# Interface mutations in a minibinder against a putative MarR family regulator

## The starting design

The starting design is an 88-residue helical minibinder modelled against a putative MarR family transcriptional regulator from Mycobacteriales.

Target: MSEWLDERSMQAWLAYVQMRMKVEGEIAFGLERDGLSGADYEVLASLSAQSDGSMRAKDLARAMNWHKARLSRQLARMDKRGLLTRAQAPDDARGIVVTLSTRGRSTLDGAAPKHAALIRRIFAEQLTEPEAAALISLSAKVIAAVDNEHQID

Starting binder: MKTLREILSEIVEELREAAEEIRRSDSSEVAKQVIRILDDQRRQLERALARQDEEELRSKFGDPSDVSDYFDYVFQQVYMYRQLRASQ

Here is the predicted structure of the unmutated complex.
């Protein structure tokens, strides 16, 4: 017997994959009008969620599930555009603290309402109550399974 | 070293070729789903290549070294589909 997914499971998996890619693509398309990539927005939103607008680069990479080198290059591009600043951490000579700039805050504030409206239209309004409940339950189970597979060395 | 545009253009052709191969040989619902993923990604990439300069493309896809991670996931779906068909 095959050790791969059966056909029904493959159909469900592909539905999830395509939905995720379509939504991410539509979000990225909408953000173009604000001069932001999806990656730009995710960084800015993560920083904005912090009370002081600052995160350690390592924590930001973990939150985004990115390799540190990729995040470093992204931050350099955003710093050059004035959307954030980078500074040495006060308690770690090799650590980097990333801080949302005034321009980054302003750009995010201009984009965020349109971003939220898009998510409402293409995702939230498409769900029935039972579908939303099922998605929440399913997501929790899968996330727990993923967490169980990981050990940090 | 290939430029970001060169890499993305090659991926456009890979996506097109994979979708055409599957379309010729399989009309199942799973095949249709894989084709939709490939075609959707190809169309998005074609749009970006036609409308965006190098800096905009880097903002969306990262540096040339980052692009493979972005599209490896797409081509994993083709690989999984082919394994399913080989087992049947």

Binder helices 2 and 4 lie along the target's first helix, covering a nonpolar strip of target Met10, Trp13, Leu14, Val17 and Met21 and reaching target Trp4 in the preceding loop. Further along, binder Arg47 and Arg51 pair with target Glu32, while binder Asp63 and Asp66 meet a basic patch around target Arg73 and Arg77. All structures and binding effects here are predicted from computer models, and none is measured.

## p.Leu84Trp

Binder Leu84, near the end of helix 4, rests against target Met10 and is changed to tryptophan. The predicted outcome for binding is an improvement. Trp84 keeps the Met10 contact, reaches target Glu7 and hydrogen-bonds to the backbone of target Leu5. The indole probably suits this edge of the strip because it combines a broad nonpolar face with an NH donor. This variant becomes the running best.

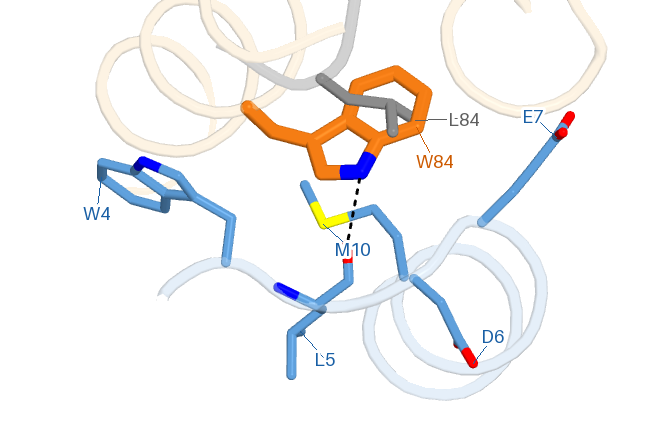
The p.Leu84Trp site with target Trp4, Leu5, Glu7 and Met10, showing the old side chain in gray, the new one in orange and target residues in blue. Throughout, dashed lines are the polar contacts of just the one model drawn; the text counts only contacts that most of the models share.

## p.Val34Asp

Val34, in binder helix 2, sits against target Leu14. In the p.Val34Asp variant, predicted recognition of the target is far poorer than in the running best. No reliable placement of the binder emerges, so its new contacts are unknown. A likely cause is the cost of burying a carboxylate against leucine with no compensating charge. Val34 is kept.

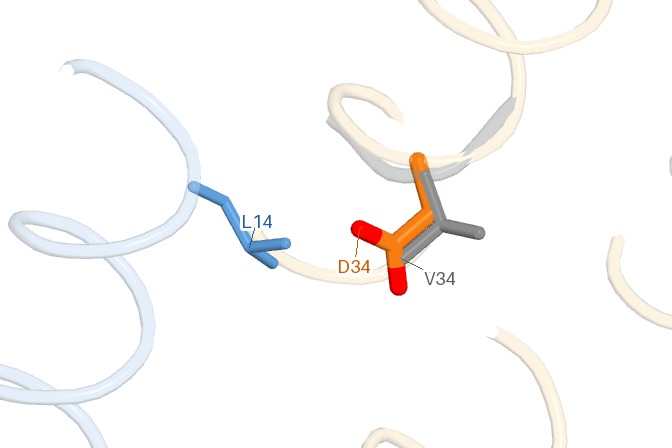
The p.Val34Asp variant, laid onto the earlier design's pose, beside target Leu14.

## p.Asp40Arg/p.Val74Ala

Binder Asp40, in helix 2, hydrogen-bonds to target Gln18 and forms a salt bridge with target Lys22, while binder Val74, in helix 4, contacts target Met21. Relative to the running best, p.Asp40Arg/p.Val74Ala greatly weakens the predicted association. Arg40 hydrogen-bonds to the backbone of Lys22 but brings a positive charge close to that lysine, and Ala74 only grazes Met21. Charge repulsion and reduced packing may both contribute, and their effects cannot be separated here. Neither mutation is retained.

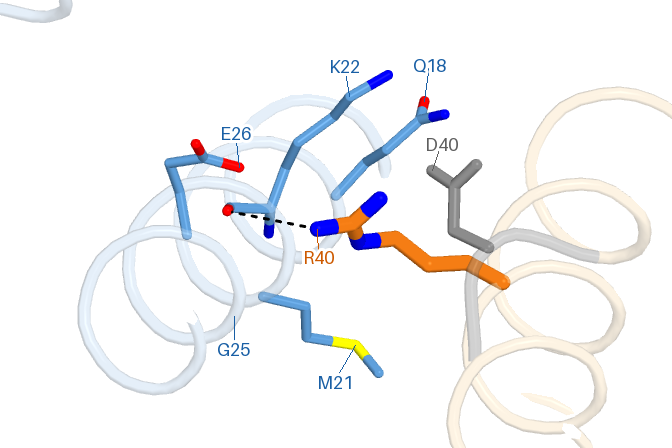
The p.Asp40Arg site with target Gln18, Met21 and Lys22.

## p.Tyr73Asp

Tyr73, in binder helix 4, lies across target Val17, Arg20 and Met21 and hydrogen-bonds to Arg20. The computed effect of p.Tyr73Asp is to strengthen binding. Asp73 forms a salt bridge with Arg20 and still touches Met21, although binder Val74 loses its own Met21 contact. Pairing with the arginine plausibly outweighs the loss of the ring's packing; unlike position 34, this site offers aspartate a countercharge. The mutation is carried forward.

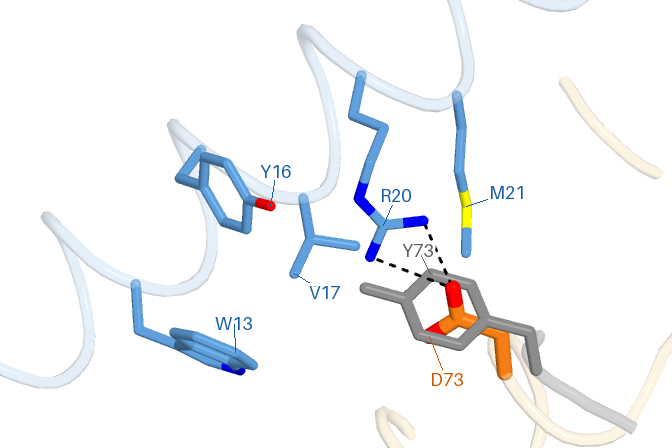
The p.Tyr73Asp site with target Val17, Arg20 and Met21.

## p.Glu29Ile

Binder Glu29, in helix 2, only brushes target Gln11 and is changed to isoleucine. The predicted outcome for binding is essentially no change. Ile29 settles against Gln11, but a nonpolar contact with a polar residue at the rim probably adds little. The running best keeps Glu29.

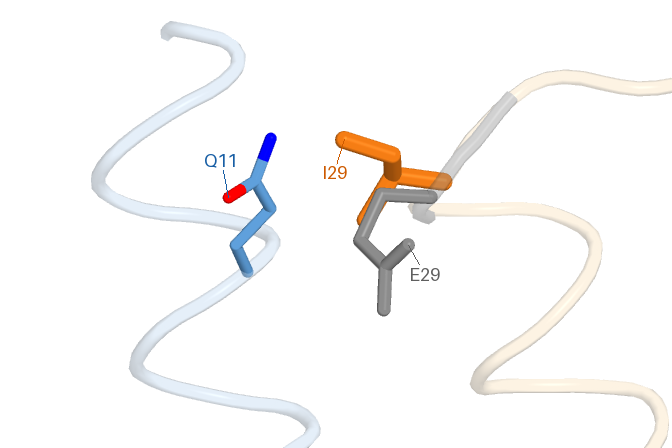
The p.Glu29Ile site beside target Gln11.

## p.Ser65Asn/p.Tyr81Ser

In binder helix 4, Ser65 has marginal contact with target Arg73, as does Tyr81 with target Met10. In the p.Ser65Asn/p.Tyr81Ser variant, modelled recognition is poorer than in the running best. Asn65 has no consistent target partner, and Ser81 remains at the fringe of Met10. These contacts do not explain the decline, and neither mutation can be singled out. Both are dropped.

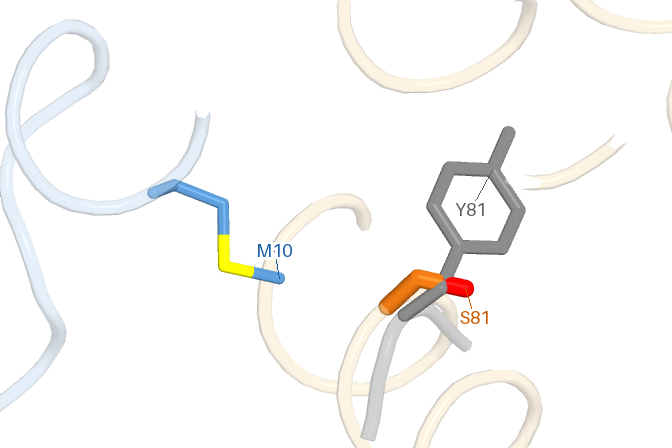
The p.Tyr81Ser site beside target Met10.

## p.Arg58Ala

Arg58, in binder helix 3, leans on target Arg77 and hydrogen-bonds to it through the binder backbone. Relative to the running best, p.Arg58Ala does not appreciably alter the predicted association. Ala58 loses the packing but preserves the backbone bond, suggesting that the long side chain offers little net benefit. Arg58 stays.

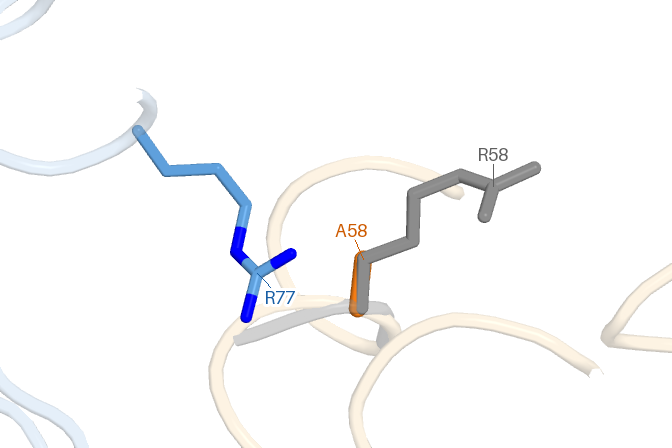
The p.Arg58Ala site beside target Arg77.

## p.Arg36Glu

Arg36, in binder helix 2, scarcely reaches target Gln18. The p.Arg36Glu mutation is predicted to leave binding about as it is. Glu36 is similarly peripheral, which may be why the charge reversal is tolerated. Elsewhere, the salt bridge from binder Arg47 to target Glu32 is among the contacts that disappear without evident cost. The mutation is not adopted.

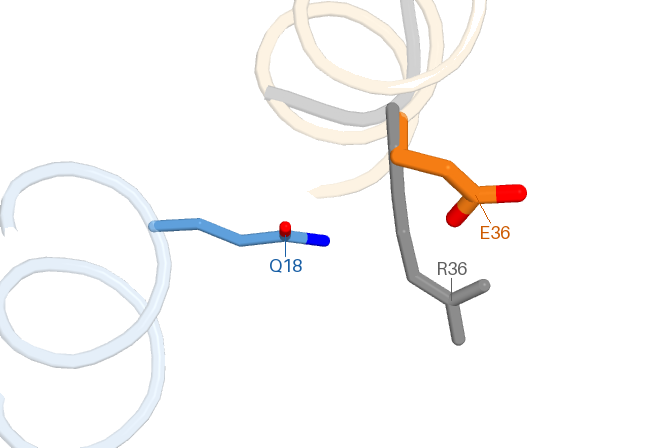
The p.Arg36Glu site beside target Gln18.

## p.Arg36Asp/p.Ser59Asn

Binder Arg36, at the edge of target Gln18, is changed to aspartate, and binder Ser59, which hydrogen-bonds from helix 3 to target Ser37 and target Asp40, is changed to asparagine. The predicted outcome for binding is an improvement. Asp36 still hardly meets Gln18, whereas Asn59 bonds to Ser37 through its own backbone and lies against target Arg81. Binder Asp69 also takes over from binder Asp66 against target Arg70, and binder Trp84 reaches target Trp4.

The gain may reflect a subtle resettling of the interface, but neither mutation is tested alone, so it belongs to the pair. Both join the running best.

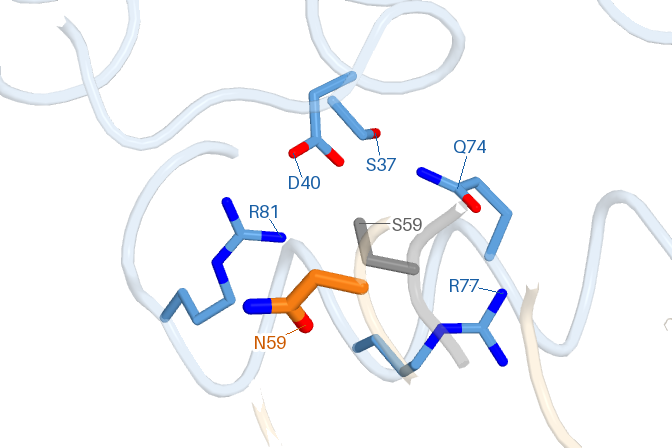
The p.Ser59Asn site with target Ser37, Asp40 and Arg81.

## p.Gln77Arg

Gln77, in binder helix 4, hydrogen-bonds to target Trp13 and contacts target Val17. In the p.Gln77Arg variant, predicted recognition is far poorer than in the running best. The new arginine keeps the Val17 contact but loses the hydrogen bond. Glutamine can accept a bond from the indole NH and an arginine side chain cannot, which probably compounds the cost of placing a charge on the nonpolar strip. Gln77 is kept.

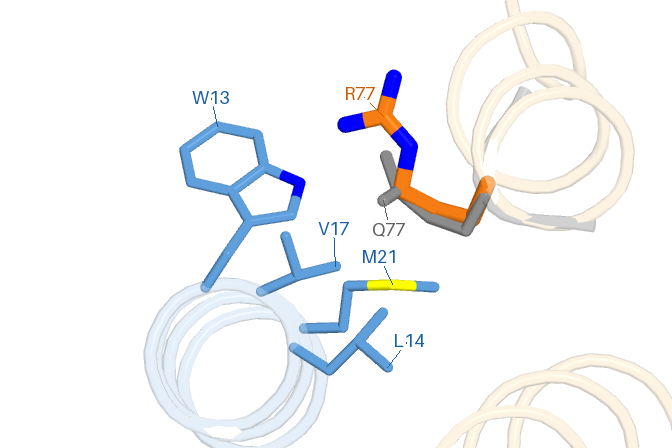
The p.Gln77Arg site with target Trp13, Leu14, Val17 and Met21.

## p.Gln33Ile/p.Trp84Leu

Binder Gln33, in helix 2, contacts target Gln11 and Leu14 and hydrogen-bonds to the Gln11 backbone. Binder Trp84 covers target Trp4, Glu7 and Met10 and bonds to the backbone of target Leu5. Relative to the running best, p.Gln33Ile/p.Trp84Leu weakens the modelled association.

Both hydrogen bonds vanish: Ile33 touches target Leu14 and Gln18, and Leu84 touches only Met10. The earlier comparison of leucine and tryptophan suggests that the reversion contributes, while the effect of Ile33 alone is unknown. Neither mutation is retained.

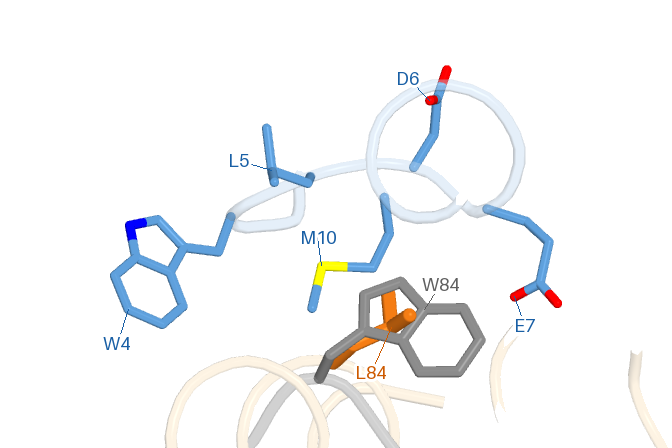
The p.Trp84Leu site with target Trp4, Leu5, Glu7 and Met10.

## p.Met80Leu

Met80, in binder helix 4, nestles among target Trp4, Met10 and Trp13. The p.Met80Leu mutation leaves computed binding much as it is. Leu80 contacts the same residues, so this site appears to accept either of these similarly sized nonpolar side chains. The running best keeps Met80.

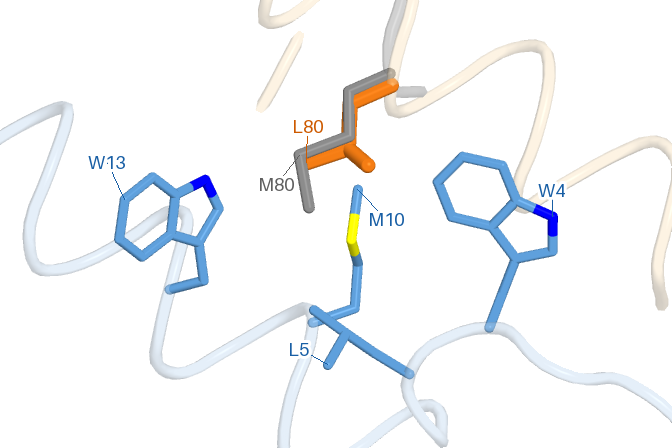
The p.Met80Leu site with target Trp4, Met10 and Trp13.

## p.Asp69Glu

Binder Asp69, in helix 4, lies against target Arg70 and is lengthened to glutamate. The expected outcome for binding is no appreciable change. Glu69 forms a salt bridge with Arg70 and also touches target His67. The costs of desolvating and ordering the longer side chain may offset these gains. Asp69 stays.

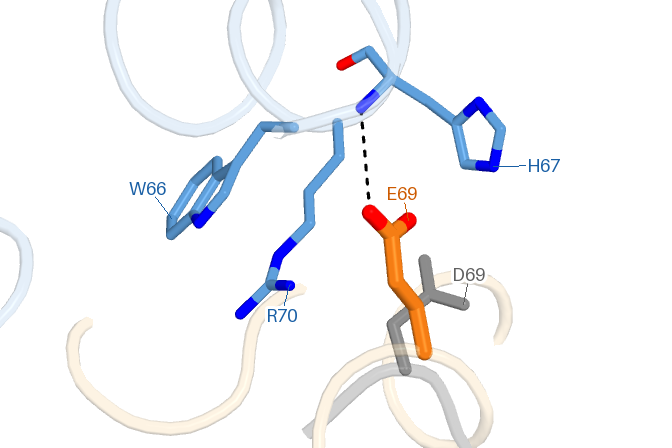
The p.Asp69Glu site with target Trp66, His67 and Arg70.

## p.Gln83Arg

Gln83, late in binder helix 4, rests on target Trp4. In the p.Gln83Arg variant, predicted recognition is about equal to that of the running best. Arg83 makes no persistent contact with the target. The loss may matter little because binder Met80 and Trp84 still cover Trp4. The mutation is not carried forward.

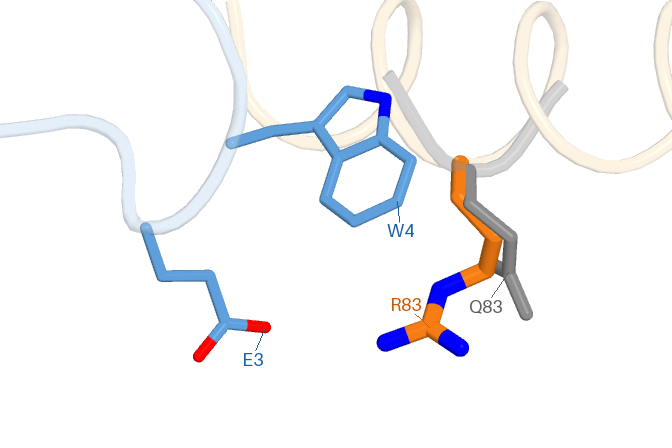
The p.Gln83Arg site with target Glu3 and Trp4.

## p.Asp66Glu

Asp66, early in binder helix 4, forms salt bridges with target Arg73 and Arg77. Relative to the running best, p.Asp66Glu hardly alters the computed association. Glu66 preserves both pairings and adds packing against Arg73, suggesting that either acid can reach these flexible arginines. Asp66 is kept.

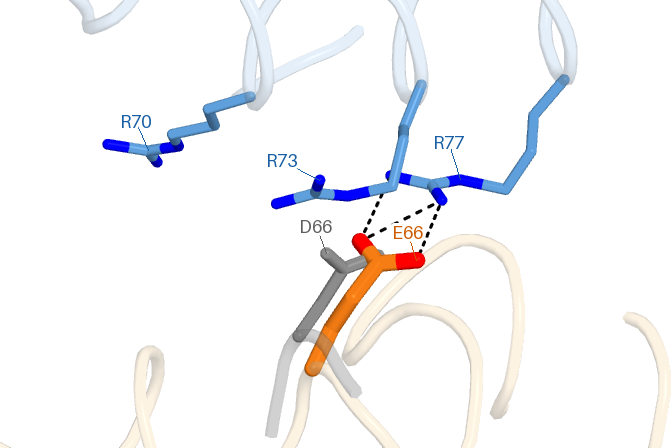
The p.Asp66Glu site with target Arg70, Arg73 and Arg77.

## p.Arg58Ala alongside Asp36 and Asn59

In the running best, which now carries Asp36 and Asn59, binder Arg58 touches target Arg77 without the earlier hydrogen bond. In this background, p.Arg58Ala is predicted to leave binding essentially as it is. Ala58 trades the packing for a bond from its backbone to Arg77, again implying that the side chain is dispensable. The running best is unchanged.

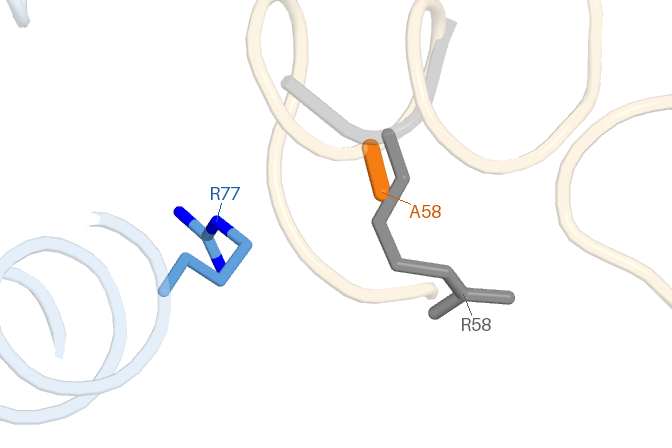
The p.Arg58Ala site with target Arg77.

## The final design

The best design overall is p.Arg36Asp/p.Ser59Asn/p.Tyr73Asp/p.Leu84Trp. Its predicted binding is far better than that of the starting design, and its interface is modelled with confidence.

Final binder: MKTLREILSEIVEELREAAEEIRRSDSSEVAKQVIDILDDQRRQLERALARQDEEELRNKFGDPSDVSDYFDDVFQQVYMYRQWRASQ

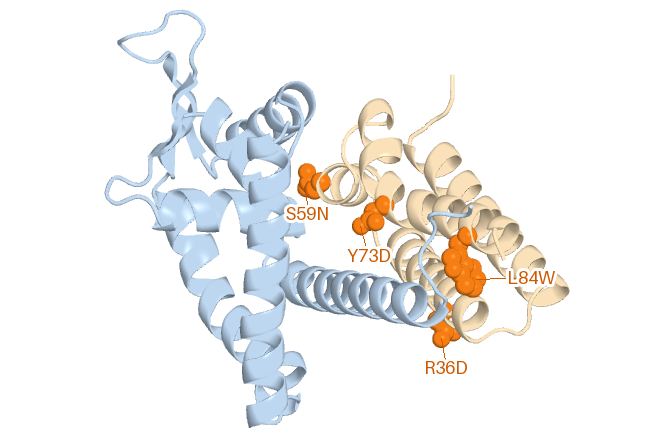
The final complex, with the target in pale blue, the binder in pale orange and the side chains that differ from the start as orange spheres.

## What the predictions favor

The predictions favor a binder that covers the nonpolar strip of the target's first helix with uncharged side chains. Binder Val34 suits target Leu14, and methionine or leucine at position 80 suits the cluster of target Trp4, Met10 and Trp13. Side chains that combine packing with a hydrogen bond are favored at two further positions: glutamine at 77 for target Trp13, and tryptophan at 84 for the backbone of target Leu5.

Beside the strip, the models favor complementary charge, most clearly aspartate at binder position 73 facing target Arg20. The final design also pairs binder Asp40 with target Lys22, binder Arg51 with target Glu32, and binder Asp66 with target Arg73 and Arg77. Binder Asp36 and Asn59 are favored as a pair. The single mutations tried at binder positions 29, 36, 58, 66, 69 and 83 make little predicted difference, even when they add a contact.

The predictions argue most strongly against an unpaired charge on the strip, as with aspartate at binder position 34 or arginine at 77, and against arginine at 40 combined with alanine at 74. They also disfavor asparagine at 65 combined with serine at 81, and the joint removal of the hydrogen-bonding side chains at 33 and 84.